# Editing an antibody Fv against a Halalkalicoccus DUF7344 protein

The binder covered a largely acidic surface of helices and loops on a DUF7344 domain-containing protein from Halalkalicoccus. All structures and binding effects described here were computed, and none has been tested at the bench.

Target sequence: MTNTIKDTELDNVLRVLTSHYRRWILHLLIEQKATTIDELVIELCTLGEGVDEDITEGGISTRLHHVDLPKLVDIGVINYDSEREKIVLIEYHEELQDLLATTKKWEDPVVQSQLP

Starting Fv: VH: QVQLQQSDAELVKPGASVKISCKASGYTFTFNSFHWAKQKPEQGLEWIGYILMRYGKSKYNEKFKGKATLTADKSSSTAYMQLNSLTSEDSAVYFCKREAEDHWGQGTTLTVSS VL: DIQMTQSPASLSVSVGETVTITCRASENINNKLAWYQQKQGKSPQLLVYAASNLADGVPSRFSGSGSGTQYSLKINSLQSEDFGSYYCQHKYSSPRTFGGGTRLEIK

Predicted starting complex, target first:
Amino acid sequence: MTNTIKDTELDNVLRVLTSHYRRWILHLLIEQKATTIDELVIELCTLGEGVDEDITEGGISTRLHHVDLPKLVDIGVINYDSEREKIVLIEYHEELQDLLATTKKWEDPVVQSQLP
Amino acid sequence: QVQLQQSDAELVKPGASVKISCKASGYTFTFNSFHWAKQKPEQGLEWIGYILMRYGKSKYNEKFKGKATLTADKSSSTAYMQLNSLTSEDSAVYFCKREAEDHWGQGTTLTVSS
Amino acid sequence: DIQMTQSPASLSVSVGETVTITCRASENINNKLAWYQQKQGKSPQLLVYAASNLADGVPSRFSGSGSGTQYSLKINSLQSEDFGSYYCQHKYSSPRTFGGGTRLEIK
């Protein structure tokens, strides 16, 4: 068994933050604590209106299922019950919270005013 | 447990307007979408639209644009639907529903009669 | 808009029979489909979400299946409390269109 060099905790956090969708998801979950994938699709489409010209509910849903939620599960900040399609914030690192506060200042002004 | 209480049945004349309310209680932290549906007797359900209470933004089924106006009051956790220029085709039971927990209000019967 | 074609429109069946209700979507809805039961004079109640997941408290005689554009609700060993109306709804996009409904009556 080889000891694989893991990405640093910082690298993992930064990877999560490379997508505005994952940053928005985290902002929403920090306030809400829990949601469903169907509700999250509606909220993300609303936040992205006027910012992402190609945004669709179907595209967001596909991305959440296959990309964004798995990445958030992998870093241990959410639990995703795929059977009930429920998403629960379980833990977030102080480093992640600090970076979210900092990156919020750089979000699109319209999005920034709408984020919790 | 979330509960959705809708306003009482309405009997109105053609050409009038009505405003139906849907008050959420029992869970106050999450500001989720409130969806509305129409059901005429012996006919199916029609999705009207939703409002996101956090943003005050609404999305409508095109069929109901101009007929329905969705609003919300965050301080009272109440969603509203106003129906304008009423005709007999608007006589129906109207439901509100919260998407997150799939709870339905009890329905509001609207009767438009001359 | 995605159209939902639900069939049959009505059924007359006896207790103990097995019933299948179908919904066809006009385009792929990626399993974003719910089934509701509605008793006369009552609000709809969720039976199945995401095509195949039973809602809490729903008897195991109910099952949902399907993918893409074709979906089914199956009721095994029908009970007297199962009579009423059934609706599908997609939640893939706006508008969140309902199927036309199925009225399930006692023969």
């Amino acid at each position: 068994m080889t000891n694989t060099i893991k990405d640093t905790e910082l690298d993992n956090v930064l990877r999560v933050l490379t997508s505005h969708y994952r940053r928005w998801i985290l902002h929403l979950l920090i306030e809400q604590k829990a949601t469903t994938i169907d509700e999250l699709v509606i909220e993300l489409c609303t936040l992205g209106e006027g910012v992402d010209e190609d945004i669709t509910e179907g595209g967001i849903s596909t991305r959440l299922h296959h990309v964004d939620l798995p990445k958030l599960v992998d870093i241990g900040v959410i639990n995703y019950d795929s059977e009930r399609e429920k998403i629960v914030l379980i833990e977030y690192h102080e480093e992640l919270q600090d970076l979210l506060a900092t990156t919020k200042k750089w979000e699109d002004p319209v999005v920034q005013s709408q984020l919790p | 447990q979330v509960q959705l209480q809708q306003s009482d049945a309405e009997l109105v004349k053609p050409g009038a307007s009505v405003k139906i309310s849907c008050k959420a209680s029992g869970y106050t932290f999450t500001f989720n979408s409130f969806h509305w549906a129409k059901q005429k007797p012996e006919q199916g359900l029609e999705w009207i639209g939703y409002i996101l209470m956090r943003y005050g933004k609404s999305k409508y089924n095109e069929k109901f644009k101009g007929k329905a106006t969705l609003t919300a009051d965050k301080s009272s956790s109440t969603a509203y639907m106003q129906l304008n220029s009423l005709t007999s085709e608007d006589s129906a039971v109207y439901f509100c529903k919260r998407e997150a927990e799939d709870h339905w209000g009890q329905g509001t019967t609207l009767t438009v009669s001359s | 808009d995605i159209q939902m074609t639900q069939s049959p429109a009505s059924l007359s069946v006896s207790v103990g029979e097995t019933v299948t209700i179908t919904c066809r979507a006009s385009e792929n809805i990626n399993n974003k489909l719910a089934w509701y039961q509605q008793k006369q004079g009552k609000s709809p109640q969720l039976l199945v979400y995401a095509a195949s997941n039973l809602a809490d408290g729903v008897p195991s005689r109910f099952s949902g299946s399907g993918s893409g554009t074709q979906y089914s609700l199956k009721i095994n060993s029908l009970q007297s409390e199962d009579f009423g109306s059934y609706y599908c709804q997609h939640k893939y996009s706006s508008p969140r269109t309902f199927g036309g409904g199925t009225r399930l009556e006692i023969k």

H: and L: mark the binder's heavy and light chains, each numbered sequentially, and unprefixed residues belong to the target. Initially, the heavy chain lay along the helix bearing Glu39, Ile42 and Thr46, while the light chain reached Asp38, Glu57, Gly58 and the loop around Glu83. This design served as the reference until a mutant outranked it.

## Mutant 1: H:tyrosine 55 to phenylalanine, L:tyrosine 92 to tryptophan, L:serine 93 to asparagine

H:Tyr55 had rested against Thr46, Leu47 and Gln114, and L:Tyr92 against Gly58, while L:Ser93 grazed Glu57. The mutant ranked higher and became the reference.

H:Phe55 added contact with Glu43, L:Trp92 formed a backbone-to-backbone hydrogen bond with Gly58, and L:Asn93 bonded to the backbone of Glu57 and Gly58. This backbone recognition plausibly helped, though the edits were not separated.

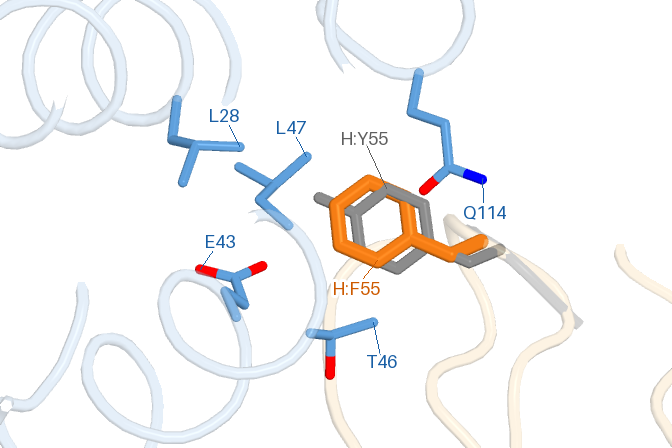
H:tyrosine 55 to phenylalanine near Thr46, Leu47 and Gln114, with the old side chain gray, the new one orange and target residues blue. Only one of the repeated predictions is pictured each time, with dashes for its possible hydrogen bonds; the discussion ignores those that don't recur across predictions.

## Mutant 2: H:serine 33 to tyrosine, L:serine 94 to phenylalanine

H:Ser33 had hydrogen-bonded to Glu39, and L:Ser94 to Glu57. Predicted affinity was far lower. No reliable pose emerged, but aromatic rings may have been too bulky for these polar sites.

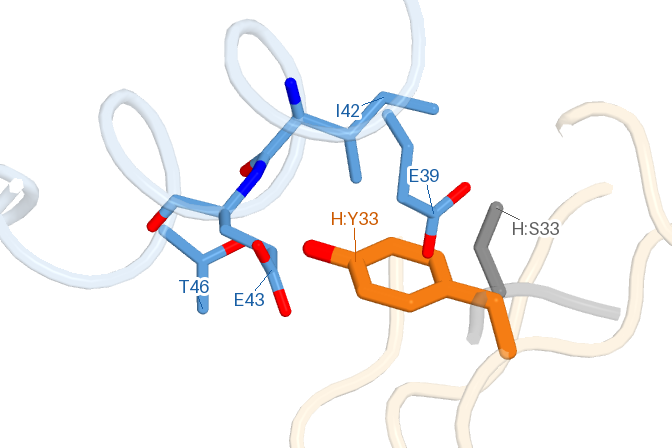
H:serine 33 to tyrosine near Glu39 and Ile42, superimposed on the reference pose.

## Mutant 3: H:tyrosine 50 to glutamate

H:Tyr50 had leaned on Ile42. This single edit made a much poorer predicted binder. H:Glu50 sat close to Glu57, probably trading hydrophobic packing for repulsion, which a new H:Lys59 salt bridge to Glu57 did not offset.

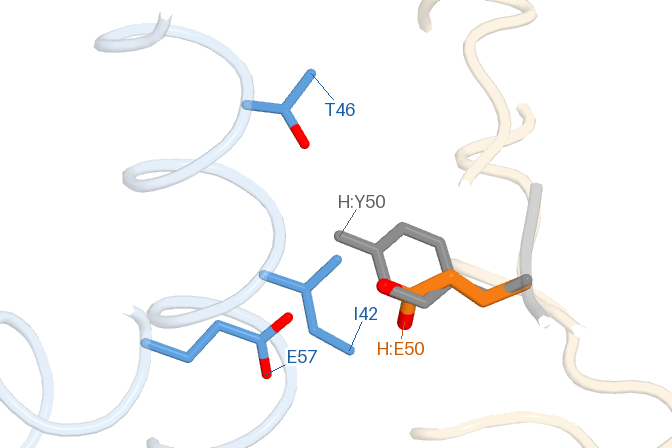
H:tyrosine 50 to glutamate beside Ile42, Thr46 and Glu57.

## Mutant 4: L:tryptophan 92 to glycine, L:asparagine 93 to serine

L:Trp92 and L:Asn93 had held the backbone at Glu57 and Gly58. The mutant underperformed by a wide margin in silico. Both replacements merely brushed the target, suggesting that the ring's packing and the amide's reach were missed.

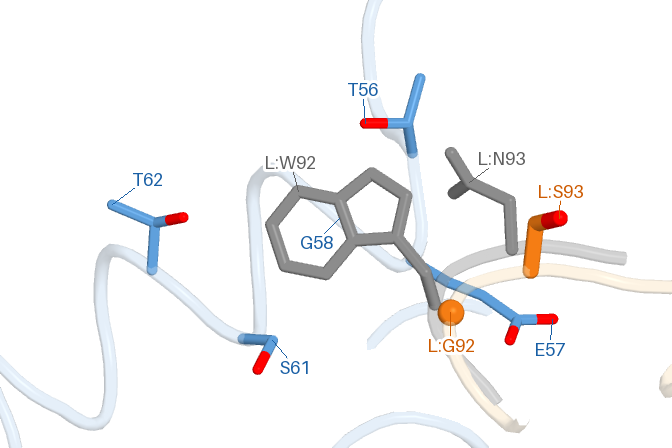
L:tryptophan 92 to glycine and L:asparagine 93 to serine near Glu57 and Gly58.

## Mutant 5: H:arginine 54 to methionine, H:phenylalanine 55 to tyrosine, H:glutamate 99 to lysine

H:Arg54 had formed salt bridges with Glu31 and Glu43, H:Phe55 had covered the patch around Thr46, and H:Glu99 had sat near the like-charged Asp38. The combination ranked lower.

H:Met54 lost the salt bridges, H:Tyr55 retained only Gln114, and H:Lys99 met Glu39. Asp38 switched partners from L:Lys32 to L:Arg96. Losing the arginine's charge may have outweighed any relief from repulsion.

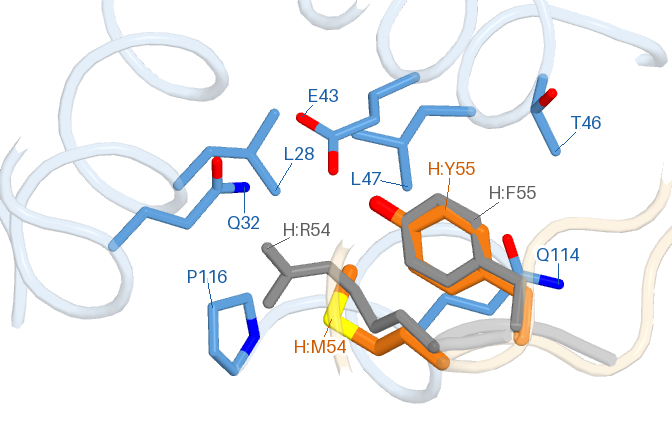
H:arginine 54 to methionine and H:phenylalanine 55 to tyrosine near Glu43, Thr46 and Gln114.

## Mutant 6: H:phenylalanine 31 to isoleucine, L:tryptophan 92 to serine

H:Phe31 had touched the target's Glu31 and Gln32, and L:Trp92 had covered Gly58. Predicted affinity was lower.

H:Ile31 found no lasting contact, and L:Ser92 scarcely reached the target. The unedited L:Asn93 also lost its hydrogen bonds, so the tryptophan may have helped position its neighbor.

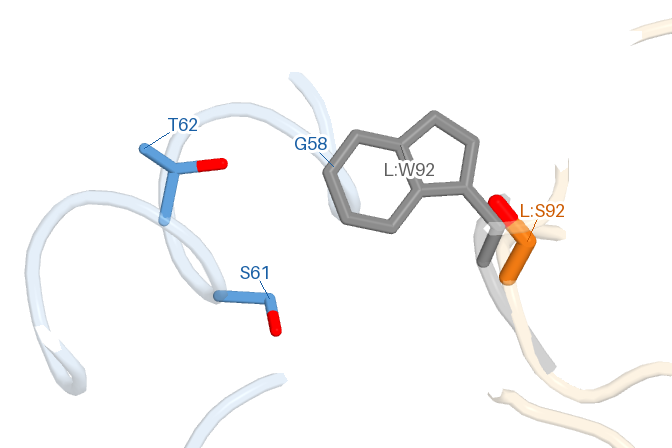
L:tryptophan 92 to serine beside Gly58, Ser61 and Thr62.

## Mutant 7: H:serine 33 to threonine, L:lysine 91 to tyrosine

H:Ser33 had bonded to Glu39, while L:Lys91 only skimmed Asp38. The mutant outperformed the reference in silico, and both edits were kept.

H:Thr33 still bonded to Glu39 and also touched Ile42, and L:Tyr91 lay against Asp38. Nearby, H:Tyr50 gained a hydrogen bond to Glu57. Threonine's hydroxyl and methyl groups plausibly suited this mixed polar and hydrophobic site.

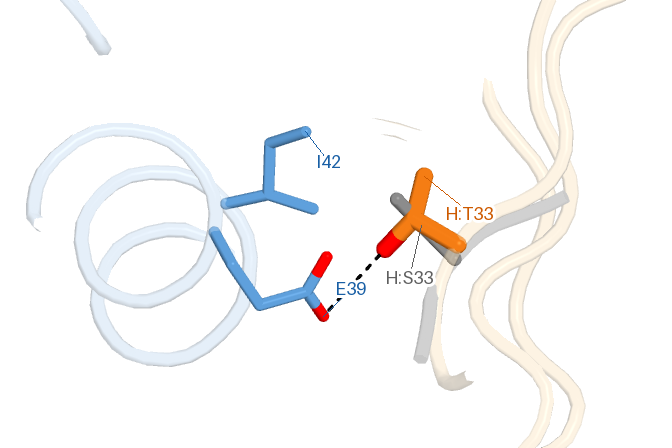
H:serine 33 to threonine beside Glu39 and Ile42.

## Mutant 8: H:glutamate 99 to glutamine, L:serine 94 to threonine, L:arginine 96 to threonine

H:Glu99 had packed against Glu39 and Ile42 near Asp38, L:Ser94 had bonded to Glu57, and L:Arg96 had grazed Ile42 and Glu57. This was a poorer predicted binder.

L:Thr94 preserved its bonds, but H:Gln99 and L:Thr96 made no stable contact, and H:Tyr50 released Glu57. The lost contacts apparently cost more than removing a like charge could return.

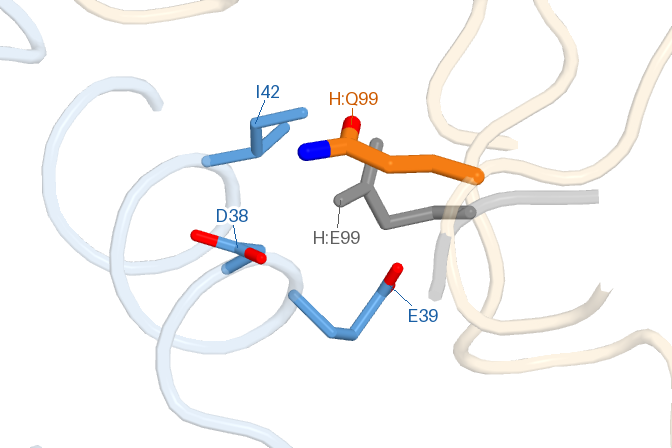
H:glutamate 99 to glutamine near Asp38, Glu39 and Ile42.

## Mutant 9: H:phenylalanine 29 to valine, L:arginine 96 to lysine

H:Phe29 had made only glancing contact with Ala34, as had L:Arg96 with Ile42 and Glu57. The mutant ranked about level, and the reference stood. L:Lys96 formed a salt bridge with Glu57, perhaps balanced by bonds lost at H:Arg54 and L:Trp92. H:Val29 had no steady partner.

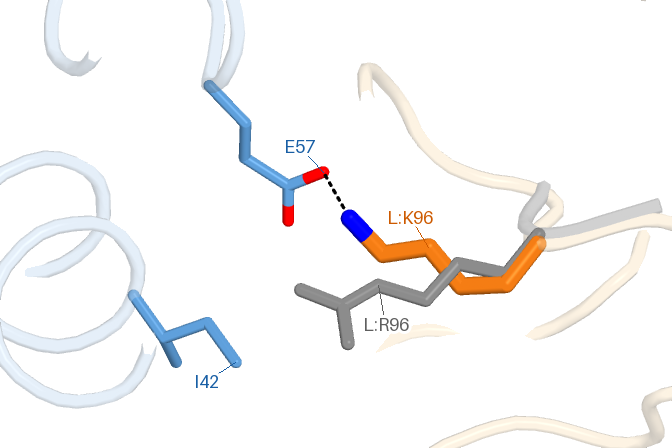
L:arginine 96 to lysine beside Ile42 and Glu57.

## Mutant 10: L:tryptophan 92 to serine, L:asparagine 93 to serine

L:Trp92 had lain against Gly58 and Ser61, with L:Asn93 bonded to the adjoining target backbone. The mutant ranked far lower. It could not be placed confidently, although the result fit the idea that small side chains hold this segment poorly.

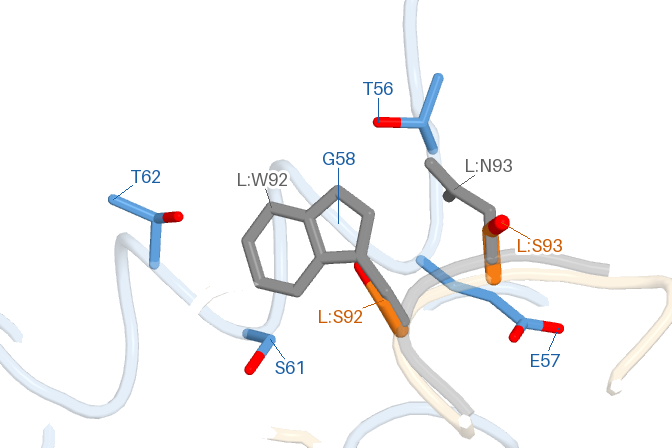
L:tryptophan 92 to serine and L:asparagine 93 to serine near Glu57, Gly58 and Ser61.

## Mutant 11: H:phenylalanine 55 to tyrosine

H:Phe55 had contacted Glu43, Thr46, Leu47 and Gln114. Predicted affinity was essentially unchanged, and the edit was not kept. H:Tyr55 retained all but Glu43. The hydroxyl seemed unimportant, pointing to the light-chain pair as the likelier source of mutant 1's gain.

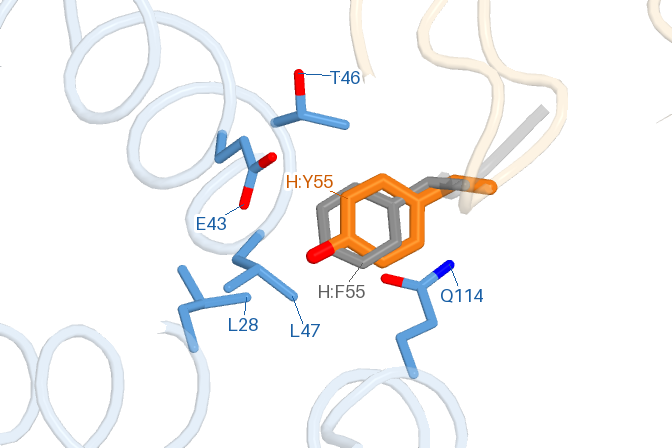
H:phenylalanine 55 to tyrosine near Glu43, Thr46, Leu47 and Gln114.

## Mutant 12: H:phenylalanine 29 to tyrosine, H:threonine 33 to serine, L:tryptophan 92 to serine

H:Phe29 had brushed Ala34, H:Thr33 had engaged Glu39 and Ile42, and L:Trp92 had covered Gly58 and Ser61. The mutant underperformed severely in silico. Without a trustworthy pose, contacts could not explain why, though every mutant that removed L:Trp92 had ranked lower.

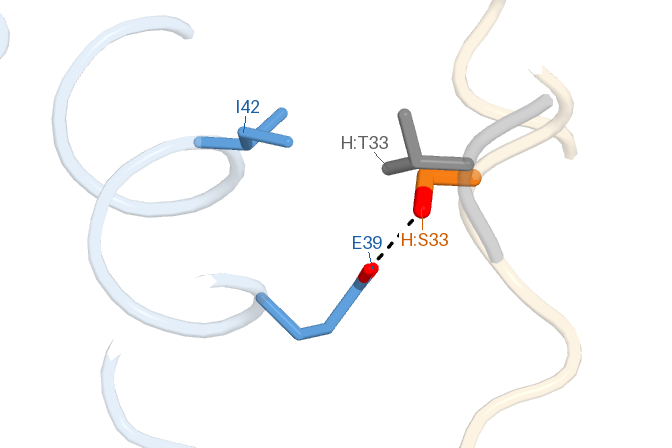
H:threonine 33 to serine beside Glu39 and Ile42.

## Mutant 13: H:phenylalanine 55 to asparagine

The H:Phe55 ring had rested on Glu43, Thr46, Leu47 and Gln114. The mutant was a better predicted binder and became the reference.

H:Asn55 hardly met the target, and H:Arg54 let go of Leu28, Glu31 and Gln32. However, the H:Phe29 backbone now hydrogen-bonded to Gln32, and H:Thr30 bonded to Thr35 and the Ala34 backbone. The benefit was probably indirect, with removal of the ring letting CDR-H1 settle onto the target.

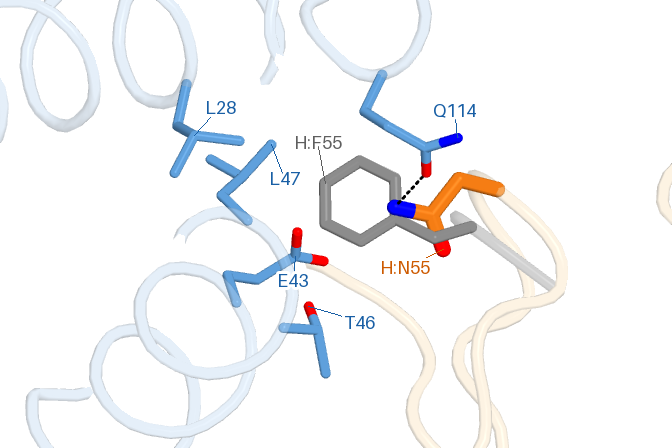
H:phenylalanine 55 to asparagine near Thr46, Leu47 and Gln114.

## Mutant 14: H:phenylalanine 31 to proline, L:asparagine 93 to serine

H:Phe31 had nestled among Leu28, Gln32, Thr35, Glu39 and Glu43, while L:Asn93 held the backbone of Glu57 and Gly58. The pair ranked lower.

H:Pro31 lost steady contact, L:Ser93 only grazed Glu57, and H:Phe29 withdrew from Gln32, Ala34 and Thr35. Proline may have disturbed CDR-H1, but either edit could have contributed.

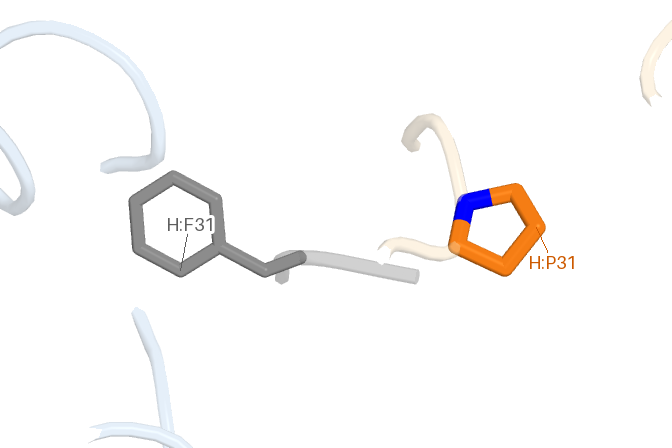
H:phenylalanine 31 to proline, with the old binder overlaid on the new pose and no target residue near enough to draw.

## Mutant 15: L:tyrosine 91 to lysine

L:Tyr91 had packed against Asp38. Predicted affinity was comparable, so the tyrosine stayed. L:Lys91 formed a salt bridge with Asp38, apparently a fair exchange for ring packing. This suggested that H:Thr33 had mattered more in mutant 7, although the background differed.

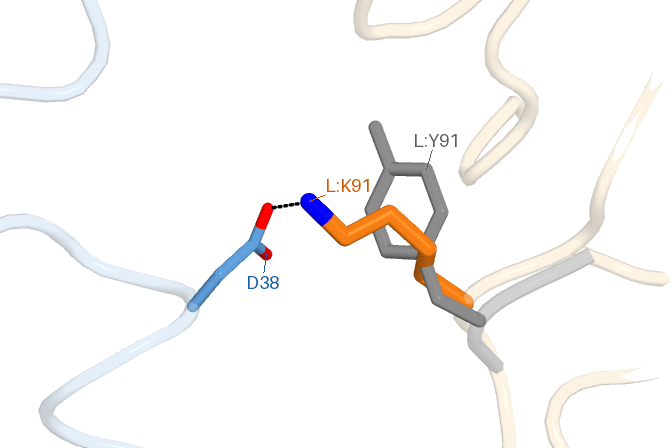
L:tyrosine 91 to lysine beside Asp38.

## The final design

Mutant 13 was the best overall and ranked far higher than the start, with a confidently predicted interface. It carried H:Thr33, H:Asn55, L:Tyr91, L:Trp92 and L:Asn93.

Final Fv: VH: QVQLQQSDAELVKPGASVKISCKASGYTFTFNTFHWAKQKPEQGLEWIGYILMRNGKSKYNEKFKGKATLTADKSSSTAYMQLNSLTSEDSAVYFCKREAEDHWGQGTTLTVSS VL: DIQMTQSPASLSVSVGETVTITCRASENINNKLAWYQQKQGKSPQLLVYAASNLADGVPSRFSGSGSGTQYSLKINSLQSEDFGSYYCQHYWNSPRTFGGGTRLEIK

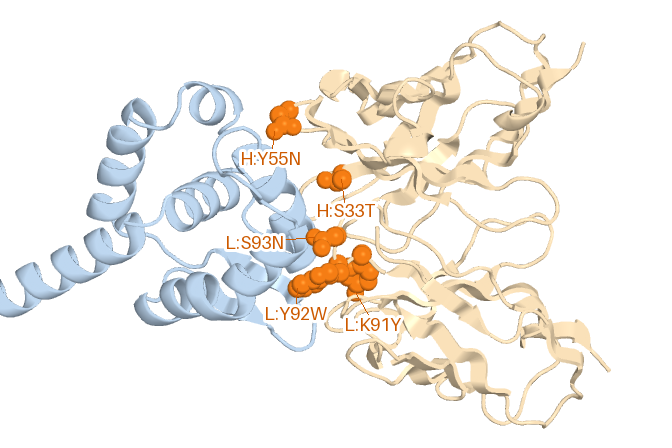
The final complex, with the target pale blue, the binder pale orange and side chains changed from the start as orange spheres.

## What the predictions favored

At Glu57 and Gly58, the predictions favored a large aromatic at L:92 beside a backbone-binding amide at L:93, though neither was edited alone. Around Glu39 and Ile42, they favored a small hydroxyl residue at H:33 and an aromatic at H:50. Asparagine was preferred over either ring at H:55, with H:Phe29, H:Thr30 and H:Phe31 carrying the contacts around Thr35. H:Arg54, H:Lys59, L:Lys32 and L:Arg96 paired with the target's acids, while L:91 accepted tyrosine or lysine.

The clearest thing to avoid was an acid at H:50, near Glu57. Combined edits also argued against shrinking L:92 and L:93, putting rings at H:33 and L:94, removing the H:Phe31 ring, or neutralizing H:54 and L:96. Neither mutant that replaced H:Glu99 improved predicted binding, despite its like-charged neighbor Asp38.